Interviewer: What surface does this nanobody cover?

Designer: A patch of loops and helices on glutathione S-transferase from Amborella trichopoda. Structures and outcomes here are computed, with every effect drawn from a predicted interface rather than measured.

Interviewer: The target reads: MTSLEKFEGVKILGTWTSPFCLRVELALNLKGISYEYIEQDLRNKSPLLLQLNPVHKKAPVLIHNDKAISESLIILEYIDETWQKIAPLVPENAYKKALVRFWADFFERKVIETTIEFTENLKVFEHGVQKDFEGENPFFNGEIPGFLGVVVCSLSSWIKVLEMVSGERLVVTEKTCVLFMASCFQ

The starting nanobody reads: QVQLVESGGGLVQAGGSLRLSCAASGFTASIPAAYWYRQAPGKEREWVAAIRLLYGLTRYADSVKGRFTISRDNAKNTVYLQMNSLKPEDTAVYYCNVREMTGPDEYEEYWGQGTQVTVSA

Here is the predicted structure of the unmutated complex.
């Protein structure tokens, strides 16, 4: 059991409705790292947000050791590398790690960042992770919630919107994310 | 179009309790989180508490931690704020706020009309 009492001056600039900000919170919670959450109004972005992420001017921004790190997937990698020994998000095996990274990238680029064929791309995603992770849960690193689960299941609310719009159901992903999120918040 | 109706406000003595409700209607898309804000006379609106509706994860402003509890009943599309150990400083109009997803990182914001909470010494 990881205690949330550990705190080392970690801060998140984010908005609590954003699934990309949720990715950062999930990773820190899994690692048992305490943090300050500085809520941002994206319609009236704070001077601090604009100073710390002048390029994209977006949340999330992670502040650690007075240094700012932007982009949710980059932040996830930073967290996993900084606290490697606590609940590692990716497997040690290089090939399995590459598969995890491939399907996270596919999900981000082909499901989230595209407006065309997202339903078909989700079906490709479901088939691909079942094939590449045969006999294993792709959203877990062993018995611990893993990187792909953090990337995908943070977007569960948006996936539900996509299902409503398309009329398609993604039952396997939905069931897996329910198990994943339950494991994150025990 | 989402409509929010707050209820449960009133007059209470310091040390007392109230439970606020926020019922949502007209909603057609997923809402990932709900918020409570408050605004005292002559002051800016301030955040009080938030809950992620699908997962039940909660967050509180420091001024209310340990005294207030946010919760939800997803079947009723209702969010609650249980307010205990009330202080005169908690006197304000309390507003419910939700943000409906219109993209993976885009939202349309909705507010209720507010409910008055008055805490007497």
């Amino acid at each position: 059991m990881t205690s949330l009492e550990k705190f080392e001056g970690v801060k998140i600039l984010g908005t609590w409705t954003s699934p990309f900000c949720l990715r950062v919170e999930l990773a820190l919670n899994l690692k048992g790292i305490s943090y300050e959450y500085i809520e941002q109004d994206l319609r009236n972005k704070s001077p601090l947000l604009l100073q710390l992420n002048p390029v994209h001017k977006k949340a999330p921004v992670l502040i650690h050791n007075d240094k700012a790190i932007s982009e949710s997937l980059i932040i996830l990698e930073y967290i996993d590398e900084t606290w490697q020994k606590i609940a590692p998000l990716v497997p040690e095996n290089a090939y399995k790690k590459a598969l995890v990274r491939f399907w996270a990238d596919f999900f981000e680029r082909k499901v989230i960042e595209t407006t065309i064929e997202f339903t078909e791309n989700l079906k490709v995603f479901e088939h691909g992770v079942q094939k590449d992770f045969e006999g294993e849960n792709p959203f877990f690193n062993g018995e611990i919630p893993g990187f792909l689960g953090v990337v995908v299941c943070s977007l569960s609310s948006w996936i539900k919107v996509l299902e409503m719009v398309s009329g398609e159901r993604l039952v396997v992903t939905e069931k897996t994310c329910v198990l994943f999120m339950a494991s994150c918040f025990q | 179009q989402v409509q929010l109706v707050e209820s449960g406000g009133g007059l209470v003595q310091a040390g007392g309790s109230l439970r606020l409700s926020c019922a949502a209607s007209g909603f057609t898309a997923s809402i990932p989180a709900a918020y409570w804000y408050r605004q005292a006379p002559g002051k800016e609106r301030e955040w009080v508490a938030a809950i992620r509706l699908l997962y039940g994860l909660t967050r509180y402003a420091d001024s209310v931690k340990g005294r207030f509890t946010i919760s939800r009943d997803n079947a009723k599309n209702t969010v609650y704020l249980q307010m205990n150990s009330l202080k005169p400083e908690d006197t304000a109009v309390y507003y419910c706020n939700v943000r409906e997803m219109t993209g993976p990182d885009e939202y349309e914001e909705y507010w209720g009309q507010g409910t008055q909470v008055t805490v007497s010494a």

Numbering is sequential along each chain. Swaps are in the binder, and the residues they touch are the target's. Each mutant is built on and compared with the best design so far, the incumbent.

Ser30 in CDR1 grazes Ser157 and Val161; Tyr107 in CDR3 packs on Thr17 and hydrogen-bonds to its backbone. What happens with Ser30Asn/Tyr107Glu?

Designer: Predicted binding deteriorates sharply. Asn30 packs on Val161. Glu107 hydrogen-bonds to Thr17 and meets Arg43, but sits near Asp41, so charge repulsion may contribute.

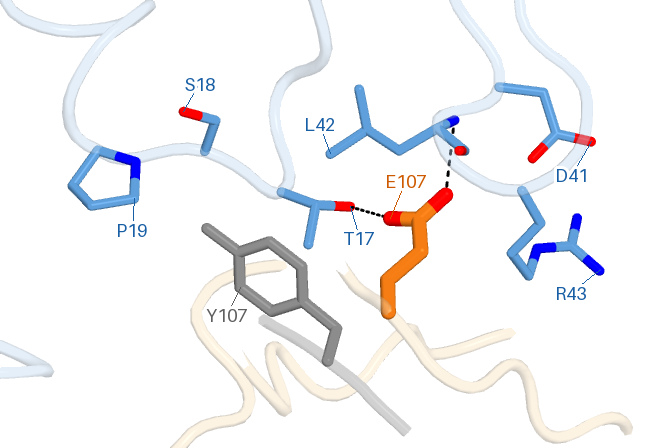
Tyr107Glu near target Thr17, Asp41 and Arg43, with the old side chain gray, the new orange and target residues blue. Each close-up shows one of several predicted models, with close polar atoms joined by dashes; the description keeps to bonds found in a majority of the models.

Interviewer: Arg99 in CDR3 hydrogen-bonds to Thr15, packs on Thr17 and salt-bridges Glu39. Ser30Pro/Arg99Lys: good idea or bad?

Designer: Neither; modelled binding holds steady. Pro30 packs on Val161 and Met164, while Lys99 keeps only Thr17. Either arginine's polar bonds matter little or proline compensates.

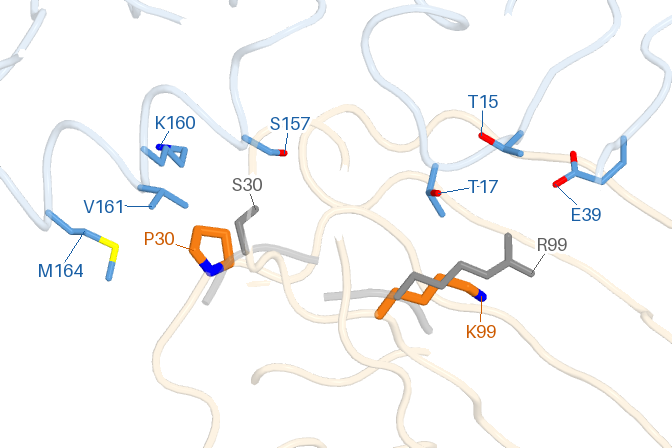
Ser30Pro/Arg99Lys with target Thr17, Glu39, Val161 and Met164.

Interviewer: Ala50 in CDR2 touches Trp16; Met101 in CDR3 rests on Pro19, Ser157 and Trp158. Is Ala50Leu/Met101Glu bad news?

Designer: Yes, predicted binding suffers. Leu50 still touches Trp16. Glu101 hydrogen-bonds to Ser157 and the Trp158 backbone but loses Pro19. Charge may be unwelcome in this largely nonpolar spot.

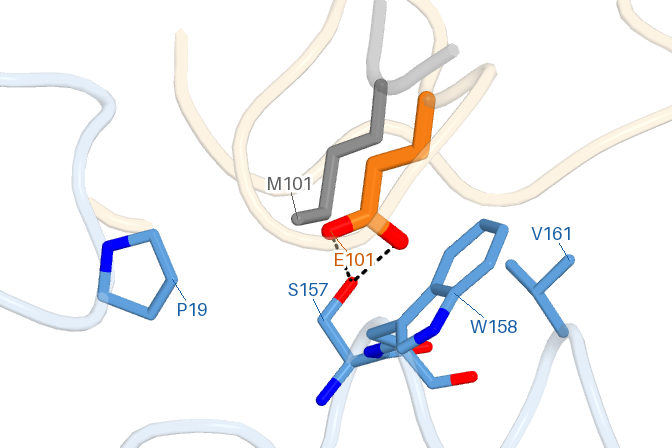
Met101Glu with target Pro19, Ser157 and Trp158.

Interviewer: Tyr55 in CDR2 hydrogen-bonds to Ser156 and the Cys153 backbone, and packs on Ser156 and Met181. Any benefit from Ala50Leu/Tyr55Leu?

Designer: No predicted benefit or harm. Leu55 lies against Leu22 and Met181, so hydrophobic packing may replace the hydrogen bonds. Leu50, still on Trp16, seems tolerable, pointing to Glu101 as the previous liability.

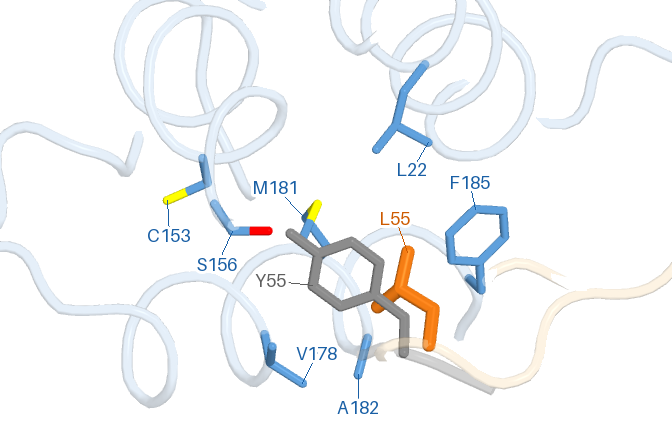
Tyr55Leu with target Leu22, Ser156 and Met181.

Interviewer: Arg59 in CDR2 lies against Trp16 and Tyr37, and Ala50 against Trp16. Does Ala50Glu/Arg59Met raise, lower or preserve binding?

Designer: It lowers it greatly in the prediction, leaving no reliable pose. Burying glutamate against Trp16 could be costly, but the swaps can't be separated.

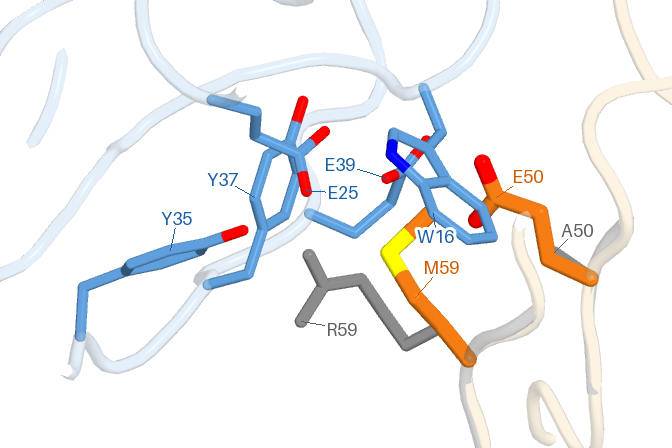
Ala50Glu/Arg59Met laid onto the earlier pose, with target Trp16, Glu25 and Tyr37.

Interviewer: With Tyr55 on Ser156 and Met181, and Arg59 on Trp16 and Tyr37, what does Tyr55Arg/Arg59Tyr do?

Designer: Binding probably deteriorates badly, and the pose becomes uncertain. Arginine may suit the greasy surface around Met181 poorly, though that is conjecture.

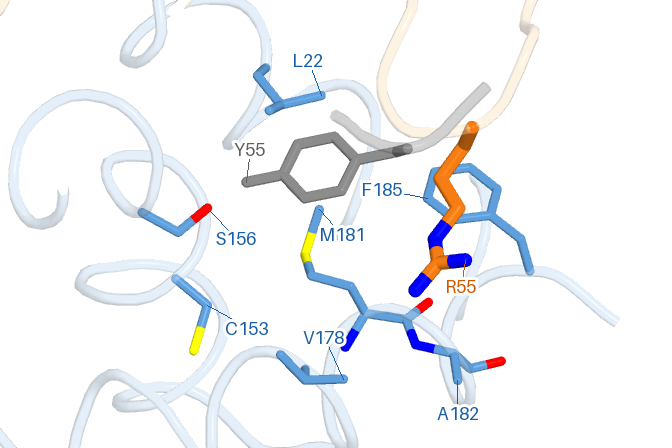
Tyr55Arg with target Leu22, Ser156 and Met181.

Interviewer: Arg52 in CDR2 packs on Trp16 and Leu22, hydrogen-bonds to the Trp16 backbone and salt-bridges Glu25. Thr102 in CDR3 brushes Trp158. Is Arg52Ser/Thr102Val a good idea?

Designer: No, predicted affinity drops. Val102 still only brushes Trp158, while Ser52 scarcely reaches Trp16. Losing arginine's reach and charge is the likelier cause.

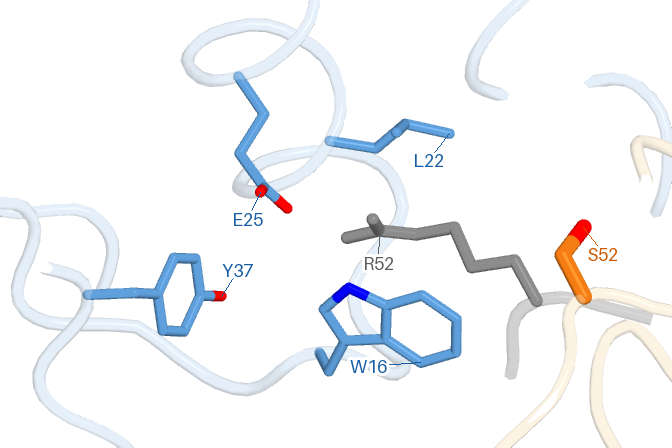
Arg52Ser with target Trp16, Leu22 and Glu25.

Interviewer: Is Arg59Phe/Tyr107Lys bad news, given the old contacts with Trp16 and Tyr37, and with Thr17, respectively?

Designer: Yes, predicted binding suffers heavily. With no trustworthy pose, contacts can't explain it, although this is another setback involving a charge at binder position 107.

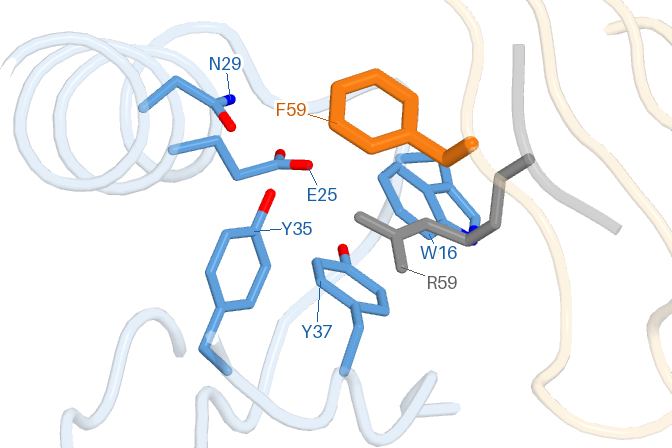
Arg59Phe with target Trp16, Glu25 and Tyr37.

Interviewer: Pro32 in CDR1 packs on Thr17; Gly103 in CDR3 skims Trp158. Any benefit from Pro32Asn/Gly103Ser?

Designer: Yes, a predicted benefit, making this the incumbent. Asn32 hydrogen-bonds to the Thr17 backbone, which proline cannot do. That may explain it, since Ser103 still just skims Trp158, but neither swap is isolated.

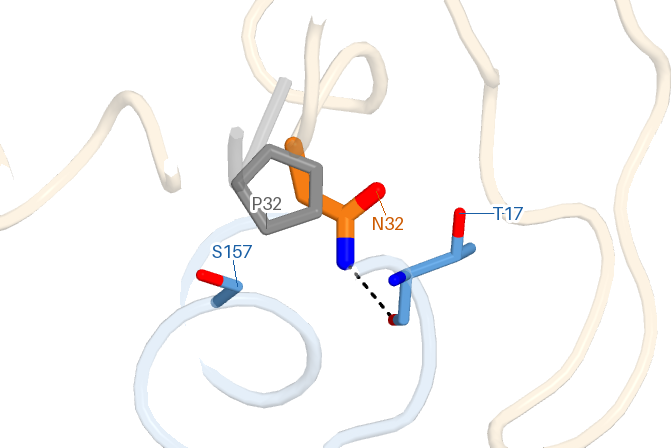
Pro32Asn with target Thr17 and Ser157.

Interviewer: Arg59 now also bonds to Glu39 and the Tyr37 backbone. Pro104 in CDR3 nestles against Phe20, Ile112 and Trp158. Where does Arg59Asn/Pro104Gly take binding?

Designer: Far lower, by prediction, with no dependable pose. Glycine removes a hydrophobic ring and may loosen the loop; Asn59 could also contribute.

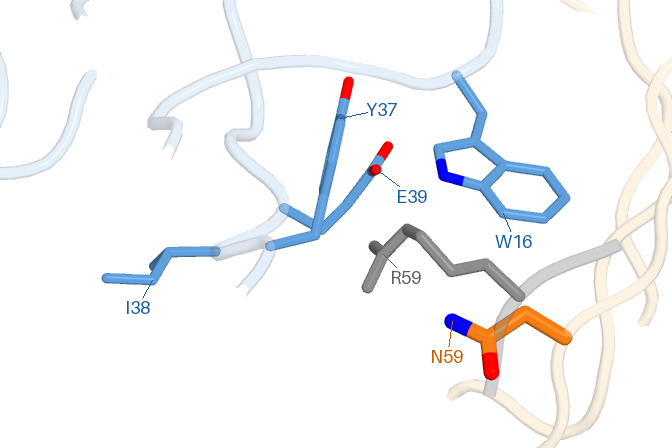
Arg59Asn with target Trp16, Tyr37 and Glu39.

Interviewer: Ala29 in CDR1 grazes Val161 and Met164; Tyr55 still holds Ser156 and Met181. What happens with Ala29Leu/Tyr55Ala?

Designer: Binding probably deteriorates. Leu29 remains marginal, and Ala55 touches only Phe185. As leucine was tolerated at 55, the site seems to want uncharged bulk.

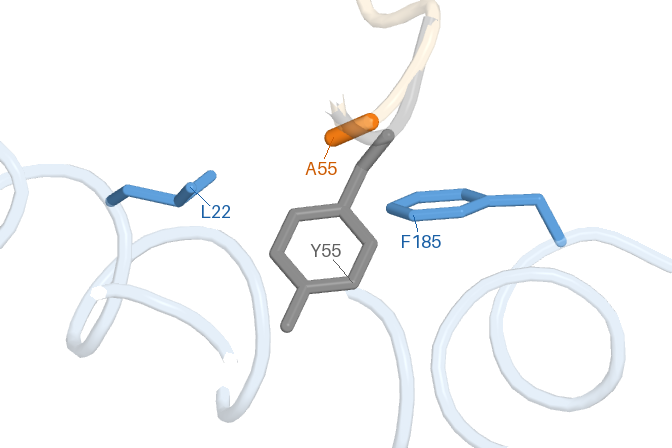
Tyr55Ala with target Leu22 and Phe185, the old binder laid onto the new pose.

Interviewer: Ala33 in CDR1 and Arg99 both pack on Thr17, and Arg99 hydrogen-bonds to Thr15. Ala33Thr/Arg99Trp: good idea or bad?

Designer: Good; predicted affinity rises, and this becomes the incumbent. Thr33 adds Trp16 packing and a hydrogen bond to Thr17, while Trp99 covers Thr17 and Leu42. The binder's Asn32 gains another Thr17 bond. Together they apparently grip this loop more closely.

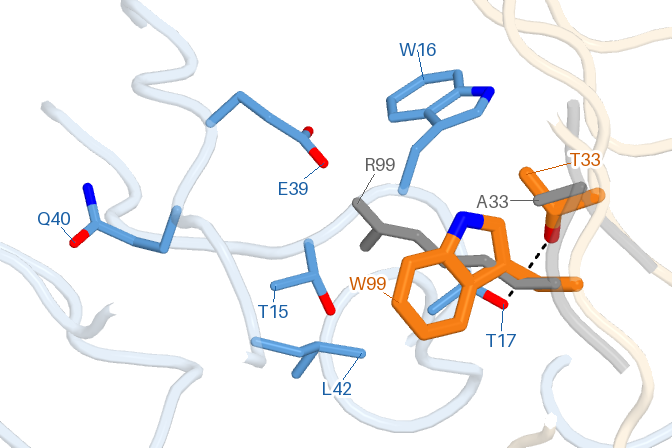
Ala33Thr/Arg99Trp with target Trp16, Thr17 and Leu42.

Interviewer: Arg52 still engages Trp16, Leu22 and Glu25; Tyr107 now lies on Thr17 and Leu42. Is Arg52Asn/Tyr107Ser bad news?

Designer: Yes, modelled binding suffers severely. Both shorter side chains hardly reach the target, the Glu25 salt bridge goes, and binder Asn32 and Thr33 each lose a Thr17 hydrogen bond. Both positions seem to need reach.

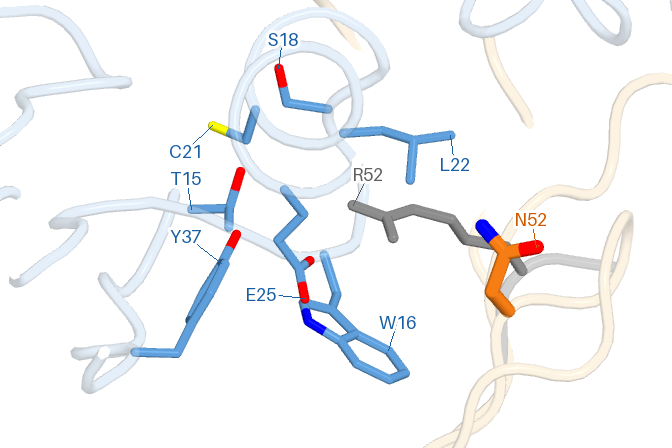
Arg52Asn with target Trp16, Leu22 and Glu25.

Interviewer: Ala50 sits on Trp16, and Pro104 on Phe20, Ile112 and Trp158. Any benefit from Ala50Met/Pro104Phe?

Designer: None; it's a large predicted liability. Met50 extends to Tyr37 and Glu39, and Phe104 keeps proline's partners. Yet binder Asn32 and Thr33 each lose a Thr17 bond, so the added bulk may shift the nanobody.

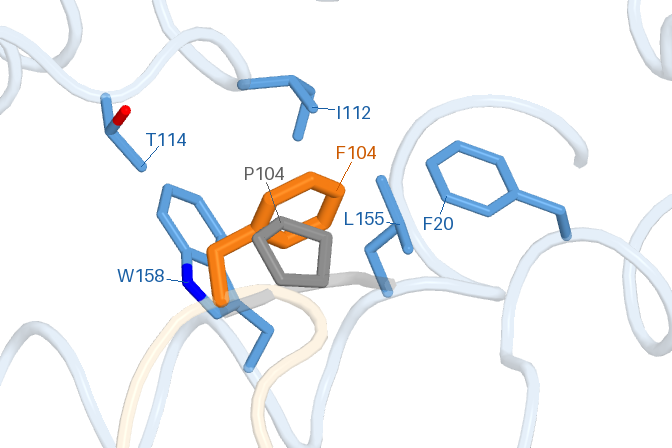
Pro104Phe with target Phe20, Ile112 and Trp158.

Interviewer: Asn32 and Thr33 both hydrogen-bond to Thr17, and Thr33 packs on Trp16. Does Asn32Asp/Thr33Trp raise, lower or preserve binding?

Designer: It lowers predicted binding steeply. Asp32 bonds to Ser157 instead, and Trp33 packs on Trp16 and Thr17 without bonding. Neither side chain offers the original donor group, which plausibly matters here.

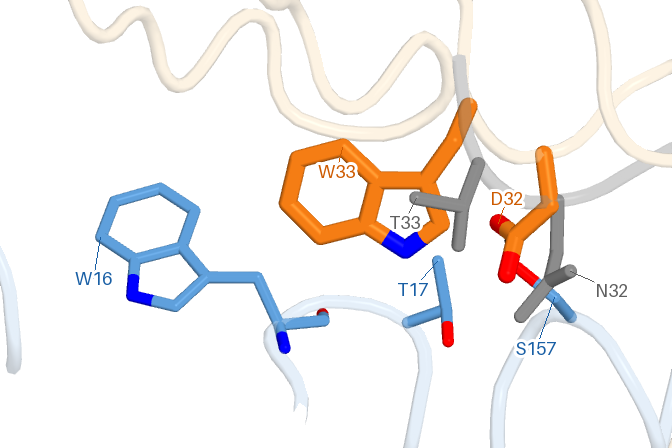
Asn32Asp/Thr33Trp with target Trp16, Thr17 and Ser157.

Interviewer: Arg59 packs on Trp16, Tyr37 and Glu39, salt-bridging the last; Tyr107 covers Thr17 and Leu42. What happens with Arg59Val/Tyr107Phe?

Designer: Binding probably improves, giving a new incumbent. Val59 touches only Trp16, so that salt bridge appears dispensable. Phe107 keeps its partners and adds Ser18, suggesting the ring matters more than the hydroxyl. Credit can't be divided.

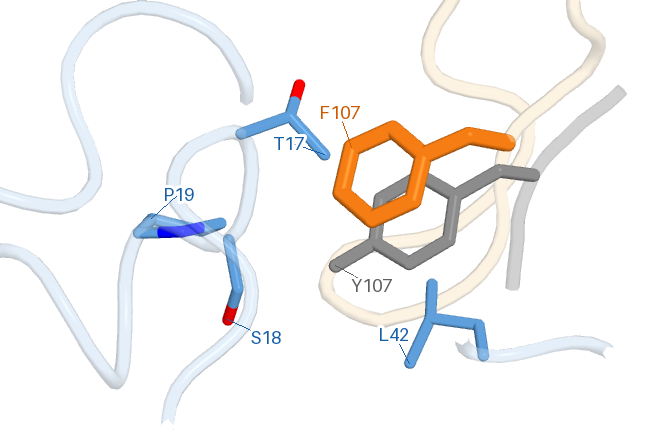
Tyr107Phe with target Thr17, Ser18 and Leu42.

Interviewer: Which design is best overall?

Designer: That one, carrying Pro32Asn/Ala33Thr/Arg59Val/Arg99Trp/Gly103Ser/Tyr107Phe. Its interface is confidently modelled, and its predicted binding far exceeds the starting design's.

It reads: QVQLVESGGGLVQAGGSLRLSCAASGFTASINTAYWYRQAPGKEREWVAAIRLLYGLTVYADSVKGRFTISRDNAKNTVYLQMNSLKPEDTAVYYCNVWEMTSPDEFEEYWGQGTQVTVSA

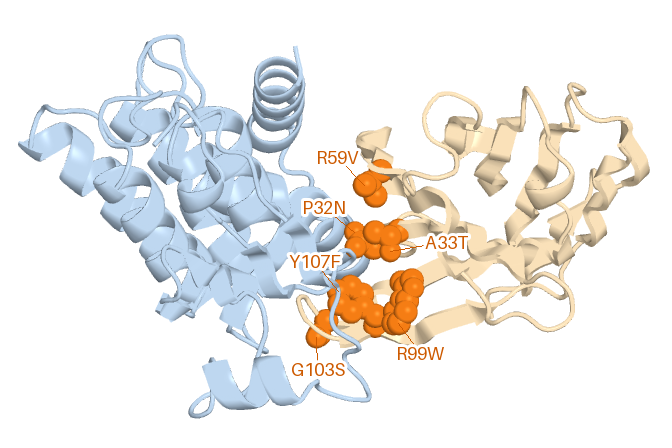
The final complex, target pale blue and binder pale orange, with changed side chains as orange spheres.

Interviewer: So what does this target want?

Designer: The predictions favor a close grip on its Trp16 and Thr17: compact hydrogen-bonding residues at binder positions 32 and 33, aromatics at 99 and 107, and Arg52 reaching target Glu25. Along the helices they favor uncharged bulk at binder position 55, with Met101 and Pro104 against target Trp158. Valine works at 59, where other replacements appeared only in much weaker mutants.

Because swaps came in pairs, the warnings are inferences: avoid shortening Arg52, replacing Pro104, putting tryptophan at 33, shrinking 55 or 107 to small side chains, or introducing charge at 32, 50, 55, 101 or 107.